# Editing a minibinder against a DUF1254 domain-containing protein

The target is a DUF1254 domain-containing protein from Pseudomonadota: MIRHWLAPLLFGIFCGLLAWHGTIAAMPRALMALAVRRVASAGGINRMTHAPVVTAKSRAIVRPSPDLLYSSCPYDVGVGPVLIDVLPIDAPYWSLSVFDTLTNTAFVRNNMQAAGEPLHIALIRKGQVAPKGYYPVMPAGTRGVALVRVLIDRNAPIGAIERARRQSRCRVAN

The starting design is an 84-residue minibinder: GLEELRRLFRRLARFFAREARRMFDEYADEIIDHLHYGDPSEEKRQAFLRYGYEKVKELQFFPGVAAFTLASLAFRIRQLEAAA

Predicted structure:
């Protein structure tokens, strides 16, 4: 009876130790993969999703501070170069950040660095070519998240900001 | 018996799958919140990675127990199937 369980239990211990130690080794990729999956469920991969403006009900719970608007693009350069276009937004601050598969920052530019010009970047991997007019960025891995942040205050022109923010694009190059 | 072990395996597999999904969804929420509110400076990126590692350390016991339990049962089920 007990001898019939020796091999199953030894195999189980081996698999358990692999899972225990392997969890730590896989964490950065697993965290980014989960983030990409969750953001993609809202609007799809290689597409920009615009988070709604925070409601007054939400603000009543949190102490007032500069509010941030977000637009997110879960990207996958495995299917081809991914193009991100961000038009200037009339806000005190806005930025484009690209996080790679290992959660590292592959690219960042804010409104001060853009100096009133639009941002046109192409996320590429080895063997891909950025289209004319696009600044090439080579993130680690094939998947990650690009994030547009916009700072709004109480006097912000929300309508104009929303119109400009929604003009940002994230798409596979064709 | 063999059928009793198969039922136990299925029950535990469903339990572990439900708990794993709950835990990963909670982590995904934390990661997305950090990406949305975090400054992309190298210092903040390193702090984010350290936070993720500490959370995984708190929970790595679960993947180990799940793998041990299901692998042991699967191996035993295979032994009984081979003997039949």
């Amino acid at each position: 009876m007990i001898r019939h369980w020796l091999a199953p239990l030894l195999f189980g211990i081996f698999c358990g130790l692999l899972a225990w130690h392997g969890t730590i080794a896989a964490m950065p990729r697993a965290l980014m993969a989960l983030a990409v999956r969750r953001v993609a469920s809202a609007g799809g991969i290689n597409r920009m999703t615009h988070a709604p403006v925070v409601t007054a009900k939400s603000r009543a719970i949190v102490r007032p501070s500069p509010d941030l608007l977000y637009s997110s693009c879960p990207y996958d350069v495995g299917v081809g170069p991914v193009l991100i276009d961000v038009l200037p937004i009339d806000a005190p601050y806005w930025s484009l950040s690209v996080f790679d598969t290992l959660t590292n920052t592959a690219f960042v530019r804010n409104n001060m660095q853009a100096a009133g010009e639009p941002l046109h970047i192409a996320l590429i991997r080895k063997g891909q070519v950025a289209p004319k007019g696009y600044y090439p960025v080579m993130p680690a891995g094939t998947r990650g998240v690009a994030l547009v942040r916009v700072l709004i205050d109480r006097n912000a022109p929300i309508g104009a900001i929303e119109r400009a923010r929604r003009q940002s694009r994230c798409r596979v190059a064709n | 018996g063999l059928e009793e072990l198969r039922r136990l395996f299925r029950r535990l597999a469903r339990f572990f799958a439900r708990e794993a999904r709950r835990m990963f969804d909670e982590y995904a929420d934390e990661i997305i919140d950090h990406l949305h509110y975090g400054d992309p400076s190298e210092e903040k990126r390193q702090a984010f990675l350290r936070y993720g590692y500490e959370k995984v350390k708190e929970l790595q016991f679960f993947p180990g127990v799940a793998a041990f339990t299901l692998a042991s049962l699967a191996f035993r089920i295979r032994q009984l199937e081979a003997a039949a």

The site has two parts. One is a largely hydrophobic helical stretch of the target, from His4 to Val39. The other is a target sheet carrying Tyr70, Phe99, Leu147 and Arg149, bordered by a polar loop at Thr103 to Thr105. The binder's first helix and the loop after it reach from the end of the helical stretch onto the sheet, while its second helix runs back toward the target's N-terminus.

All structures and binding effects described here are computed predictions, not measurements. Each step edits the working design, the best one up to that point.

## Ser72Asp

Binder Ser72, in the second helix, hydrogen-bonds to the backbone of target Pro8. With aspartate in its place, predicted binding is reduced, and the starting design stays. The variant cannot be placed reliably on the target. Aspartate normally cannot donate that bond, and its charge probably suits these nonpolar surroundings poorly.

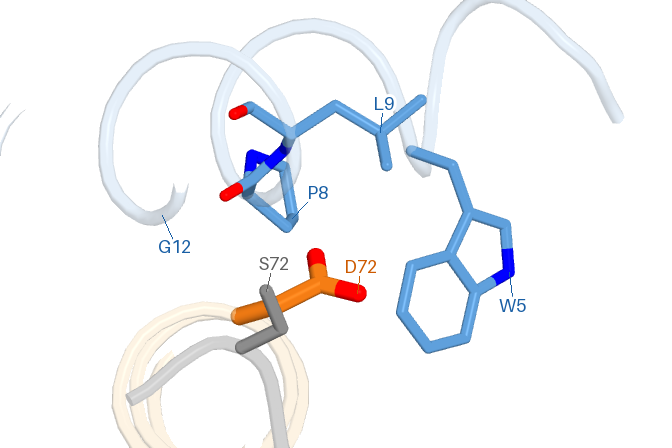
Ser72Asp near target Trp5, Pro8, Leu9 and Gly12, with the old side chain gray, the new one orange and target residues blue. Only one of the repeated predictions is pictured each time, with dashes for its possible hydrogen bonds; the text follows the consensus of the predictions, so the two can differ.

## Leu73Met

Next door, binder Leu73 only grazes target Trp5. Methionine leaves predicted binding essentially unchanged and is not kept. It makes the same glancing contact, which suggests that exchanging hydrophobic side chains matters little at this edge.

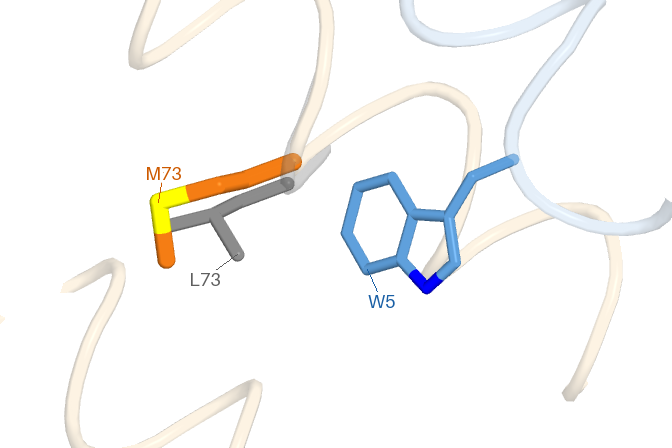
Leu73Met beside target Trp5.

## Ile31Tyr

Binder Ile31, in the first helix, rests against target Leu31. Predicted binding is improved with tyrosine, which joins the working design.

The ring keeps that contact and also reaches target Met32 and Thr103. The likely benefit is that a larger side chain bridges the helical stretch and the polar loop. This apparently outweighs losses elsewhere, including the hydrogen bond from binder Arg45 to target Asn104.

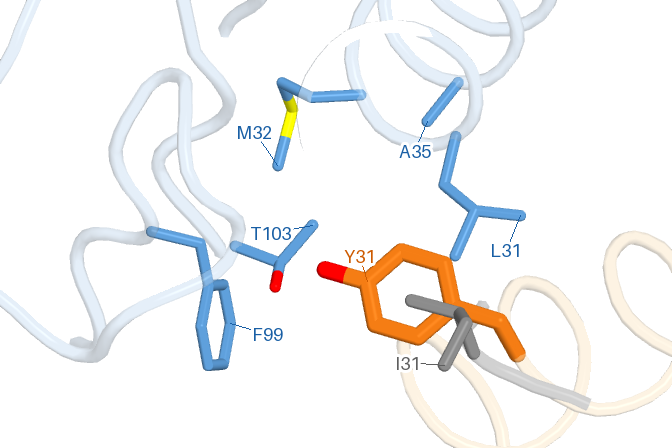
Ile31Tyr among target Leu31, Met32, Phe99 and Thr103.

## Ala28Met/Ala71Ile

This step enlarges an alanine on each binder helix. Ala28 touches target Leu34, and Ala71 sits against target Phe11 and Cys15. The pair makes no appreciable difference to predicted binding, so both alanines stay.

Met28 adds a contact with target Leu31, while Ile71 keeps the same partners. The extra hydrophobic bulk may offer little, or the two edits may offset each other.

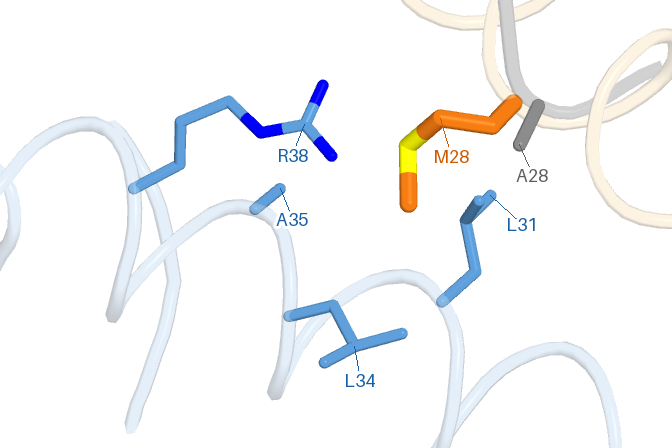
Ala28Met near target Leu31, Leu34, Ala35 and Arg38.

## Leu35Glu/Arg76Ala

Binder Leu35 lies against target Phe99, with its backbone hydrogen-bonded to target Arg149. Far along the second helix, binder Arg76 covers target His4, Trp5 and Pro8. Replacing both reduces predicted binding, and the pair is dropped.

Glu35 retains the leucine's contacts and adds a salt bridge to target Arg149, while Ala76 no longer reaches target His4. The salt bridge may not repay the cost of moving a charge out of water and next to a phenylalanine, but the shortened side chain at 76 could also be responsible.

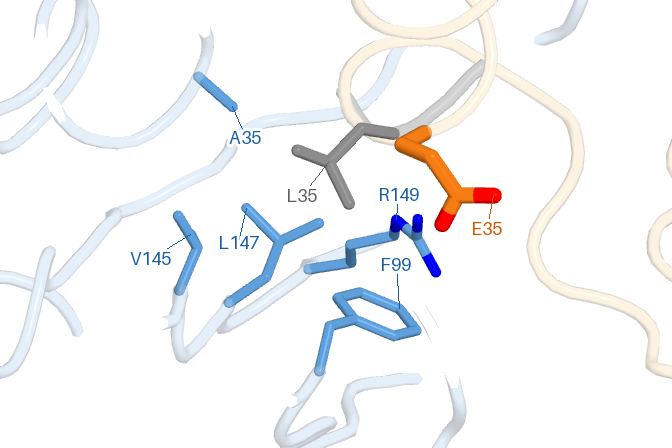
Leu35Glu with target Phe99, Val145, Leu147 and Arg149.

## Arg45Tyr/Gln60Gly

Binder Arg45, early in the second helix, now just brushes target Thr105. Binder Gln60 contacts target Trp20, Thr23 and Ile24 and hydrogen-bonds to the tryptophan's backbone. Together the edits improve predicted binding, and both are carried forward.

Tyr45 sets its ring against target Phe99 and hydrogen-bonds to the backbone of target Thr103. Gly60 gives up most of the glutamine's contact, but new hydrogen bonds link the backbone of binder Lys57 to target Trp20, and binder Glu42 to target Thr105. Tyrosine plausibly suits a spot where an aromatic surface meets a polar loop, though neither edit is tested alone.

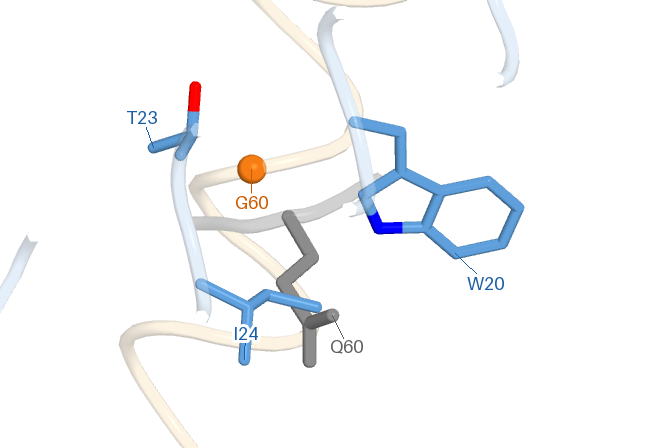
Gln60Gly opposite target Trp20, Thr23 and Ile24.

## Asp25Glu

In the working design, Asp25 of the first helix has only a marginal contact with target Arg38. Predicted binding is about the same with glutamate, so aspartate remains. The longer acid finds no consistent partner on the target, suggesting that a nearby opposite charge is not enough to make a useful salt bridge.

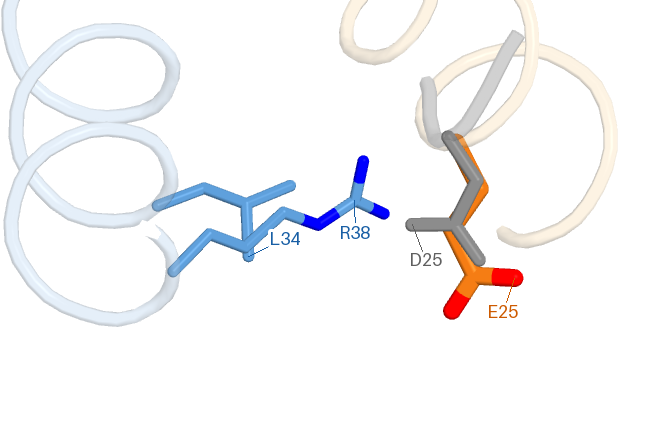
Asp25Glu near target Leu34 and Arg38.

## Tyr27Gln/Arg76His

Binder Tyr27 leans on target Leu31 from the first helix, and binder Arg76 still covers target His4, Trp5 and Pro8. Predicted binding is sharply reduced by this pair, and neither edit is kept.

The modelled complex is too uncertain to read contacts from. Losing an aromatic ring in one patch and a long, flexible side chain in another may loosen both, but the blame cannot be divided.

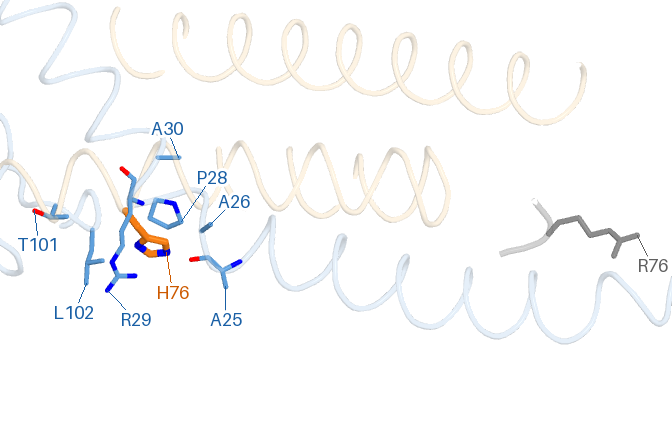
Arg76His, with the variant overlaid on the earlier design's pose and target Pro28, Arg29, Thr101 and Leu102 among the residues drawn.

## Ala71Ile

This edit returns on its own, with binder Ala71 still against target Phe11 and Cys15. Here predicted binding is reduced, and alanine stays.

Ile71 holds no stable contact with the target, and nearby binder Phe68 loses target Leu9. The branched side chain may shift how the helices lie together. It was tolerated alongside Ala28Met in an earlier design, so its cost seems to depend on the rest of the binder.

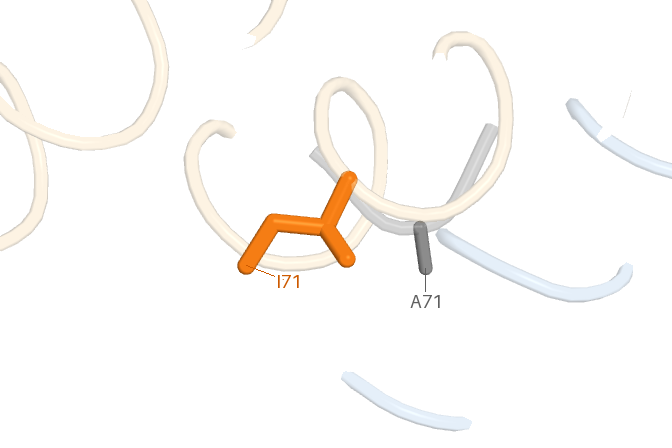
Ala71Ile, with the old binder overlaid on the new pose and no target residue within drawing range.

## Ile32His

Binder Ile32, in the first helix, nestles against target Ala35 and Arg38. Histidine brings a large reduction in predicted binding and is discarded. No dependable pose emerges to show why. A reasonable inference is that a flat, polar ring is a poor substitute for isoleucine against a methyl group and the hydrocarbon stem of an arginine.

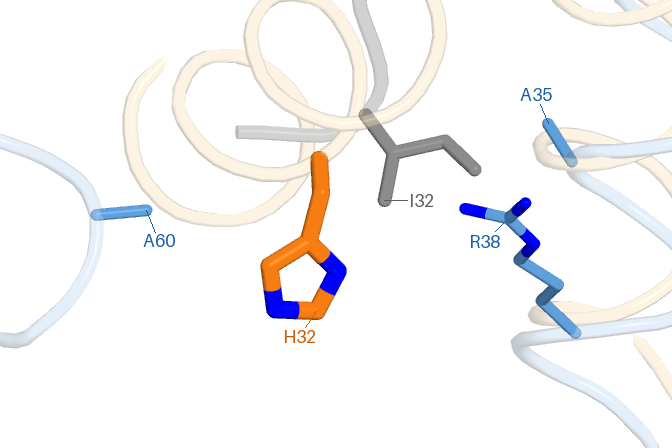
Ile32His, with the variant overlaid on the earlier design's pose, near target Ala35, Arg38 and Ala60.

## Tyr27Ile

Binder Tyr27, which touches target Leu31, is exchanged for a smaller hydrophobic residue. Predicted binding holds roughly level, and the working design keeps its tyrosine.

Ile27 meets the same target leucine, so an aliphatic side chain seems adequate in this setting. Other contacts shift both ways: binder His36 gains target Leu147, while binder Tyr31 loses target Leu31.

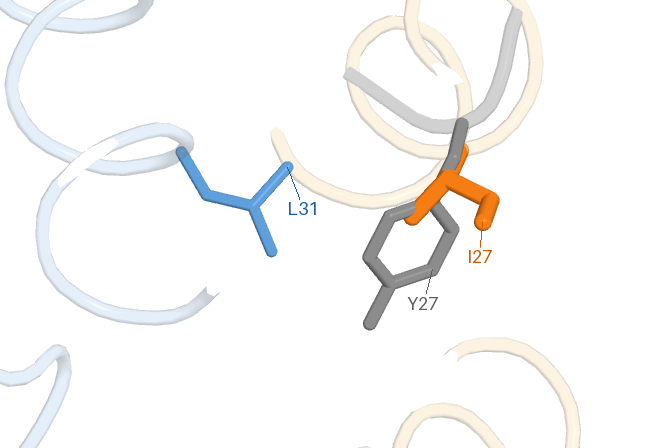
Tyr27Ile beside target Leu31.

## His36Leu

Near the end of the first helix, binder His36 contacts target Tyr70 and hydrogen-bonds to the target's Ser72. The change to leucine improves predicted binding and becomes part of the working design.

Leu36 gives up both interactions and settles against target Leu147. Hydrophobic packing on the sheet probably gains more than the histidine did, since a polar group must shed water before it can bond across an interface.

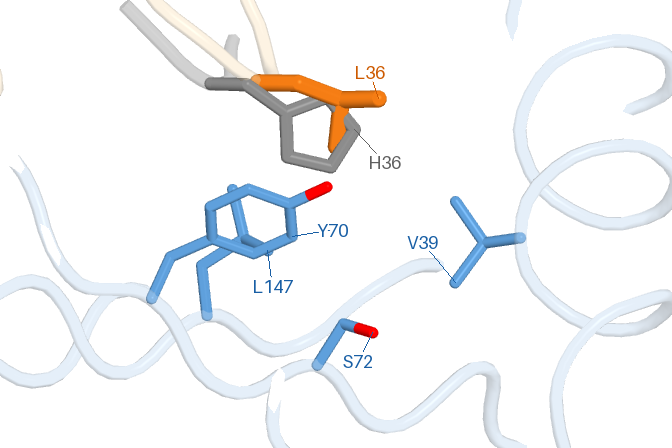
His36Leu among target Val39, Tyr70, Ser72 and Leu147.

## Val56Tyr

Binder Val56 faces target Ile24 and Met27 from the second helix. With tyrosine here, predicted binding is improved, and the edit is carried forward.

Tyr56 keeps both partners and extends to target Pro28 and Leu31. The ring likely covers hydrophobic surface on the next helical turns that valine is too short to reach.

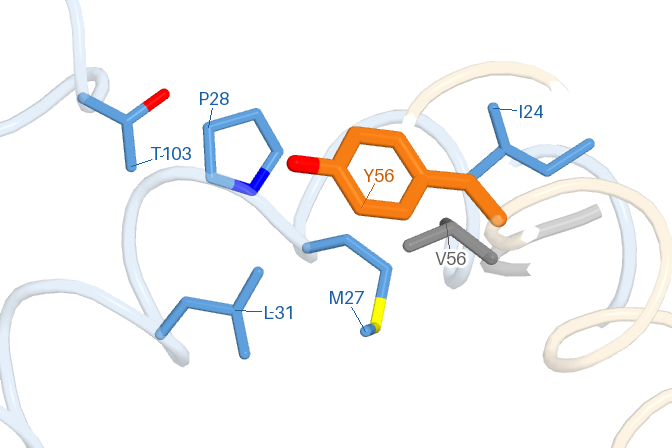
Val56Tyr with target Ile24, Met27, Pro28 and Leu31.

## Tyr27Ile, with Leu36 and Tyr56 in place

Binder Tyr27 still rests on target Leu31 when isoleucine is tried again. This time predicted binding is reduced, so tyrosine stays.

Ile27 preserves the local contact, but binder Leu36 loses target Leu147, binder Tyr56 loses target Ile24, and binder Lys57 loses its backbone bond to target Trp20. The ring at 27 may help hold the arrangement that the newer side chains rely on. An edit that is neutral in one design needs retesting in the next.

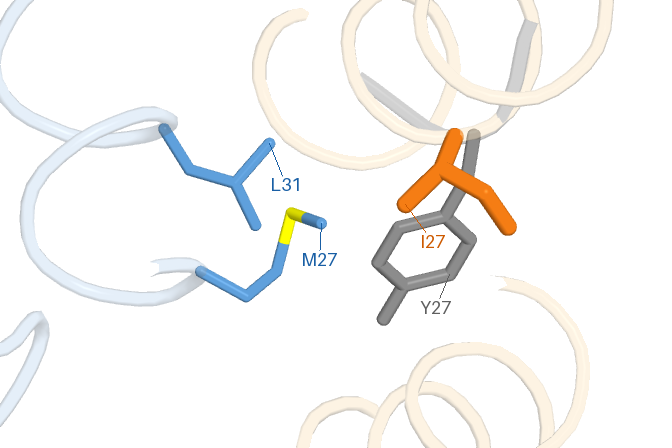
Tyr27Ile near target Met27 and Leu31.

## Leu49Lys/Ser72Ala

Binder Leu49, in the second helix, skims target Thr103 and Asn104. Binder Ser72 bonds to the backbone of target Pro8 and touches target Leu9. Predicted binding is effectively unchanged, and neither edit is adopted.

Lys49 hydrogen-bonds to target Asn104 and the backbone of target Thr103, while Ala72 fits against target Pro8 and Leu9. Unless the lysine masks a loss, the serine's hydrogen bond is dispensable. That would point to charge or size as the earlier trouble with aspartate.

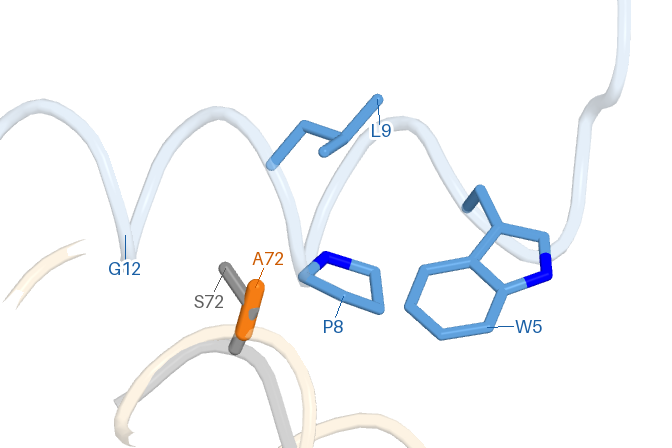
Ser72Ala near target Trp5, Pro8, Leu9 and Gly12.

## Leu35Ile

Binder Leu35 now contacts target Phe99 and Leu147, with its backbone bonded to target Arg149. Its isomer leaves predicted binding much as it was, and leucine remains. Ile35 reproduces all of these interactions, suggesting that the site accepts either branching pattern.

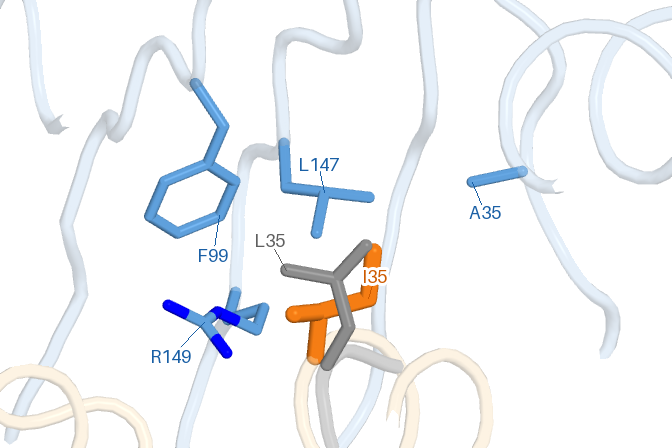
Leu35Ile with target Phe99, Leu147 and Arg149.

## Pro40Glu/Gly60Tyr

Pro40, in the binder's connecting loop, lies against target Leu68, Tyr93 and Arg149. Binder Gly60 hardly reaches target Trp20 and Thr23. There is no clear change in predicted binding, and the pair is set aside.

Glu40 hydrogen-bonds to target Tyr93 but loses the proline's other partners. Tyr60 takes up target Ile24 and Met27, just as binder Tyr56 loses them. The two rings appear to compete for one surface, which could explain why the added bulk brings no net gain.

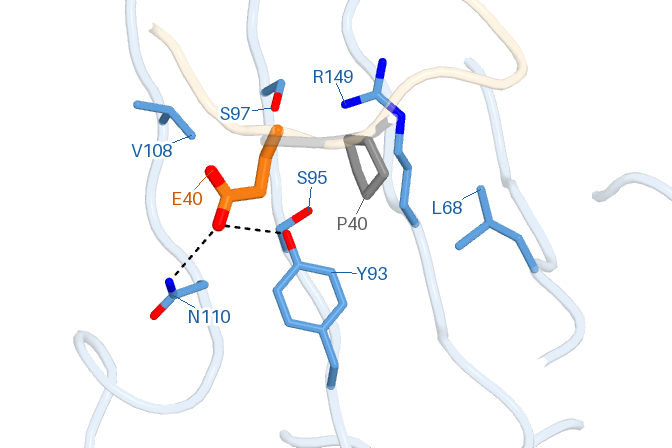
Pro40Glu with target Leu68, Tyr93, Val108 and Arg149.

## Ala71Gly

This step removes the methyl group that binder Ala71 presents to target Phe11 and Cys15. Predicted binding stays about the same, and alanine is retained. Gly71 makes only faint contact, but binder Ala67 picks up target Cys15, perhaps making up the difference.

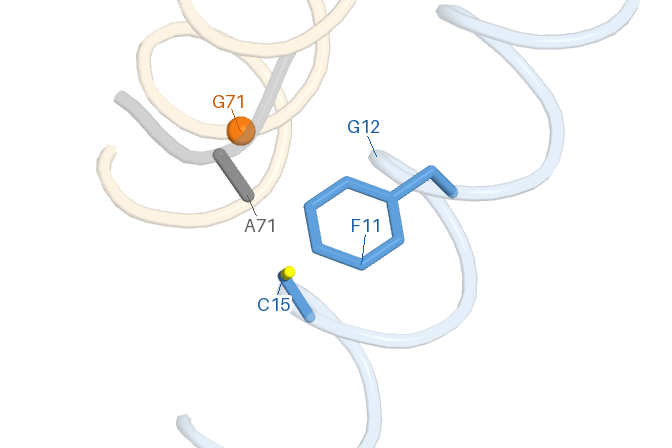
Ala71Gly opposite target Phe11, Gly12 and Cys15.

## Ile31Tyr/His36Leu/Arg45Tyr/Val56Tyr/Gln60Gly

The working design with these five edits is the best of the series, and its predicted binding is greatly improved over the start.

Its sequence is: GLEELRRLFRRLARFFAREARRMFDEYADEYIDHLLYGDPSEEKYQAFLRYGYEKYKELGFFPGVAAFTLASLAFRIRQLEAAA

The interface is modelled with confidence and spans the target's helical stretch, sheet and polar loop.

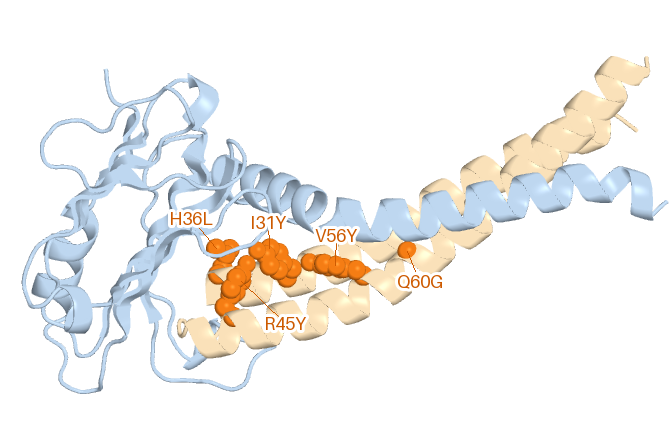
The whole complex, with the target pale blue, the binder pale orange and side chains that differ from the start as orange spheres.

## What this target wants from a binder

The predictions favor hydrophobic and aromatic coverage where the target's helical stretch meets its sheet. Tyrosines at binder positions 27, 31 and 56 gather around target Leu31, with binder Phe24 alongside. Aliphatic side chains suit the end of the first helix: isoleucine at 32, leucine or isoleucine at 35, and leucine at 36. Binder Tyr45 links target Phe99 to the polar loop, although its benefit is seen only together with Gly60.

Along the target's N-terminal helix, the favored design uses binder Phe68, Phe75 and Arg76 for packing, with small, uncharged residues at 71 and 72. Both pairs of edits that replace Arg76 reduce predicted binding, so it is prudent to keep, though its role is never isolated.

The predictions argue against histidine at binder position 32 and aspartate at 72. More tentatively, they discourage bulk at 71 and polar replacements at 27 or 35. Extra hydrogen bonds and salt bridges do not reliably improve predicted binding here. The better prospect is a side chain that reaches uncovered hydrophobic surface without displacing its neighbors.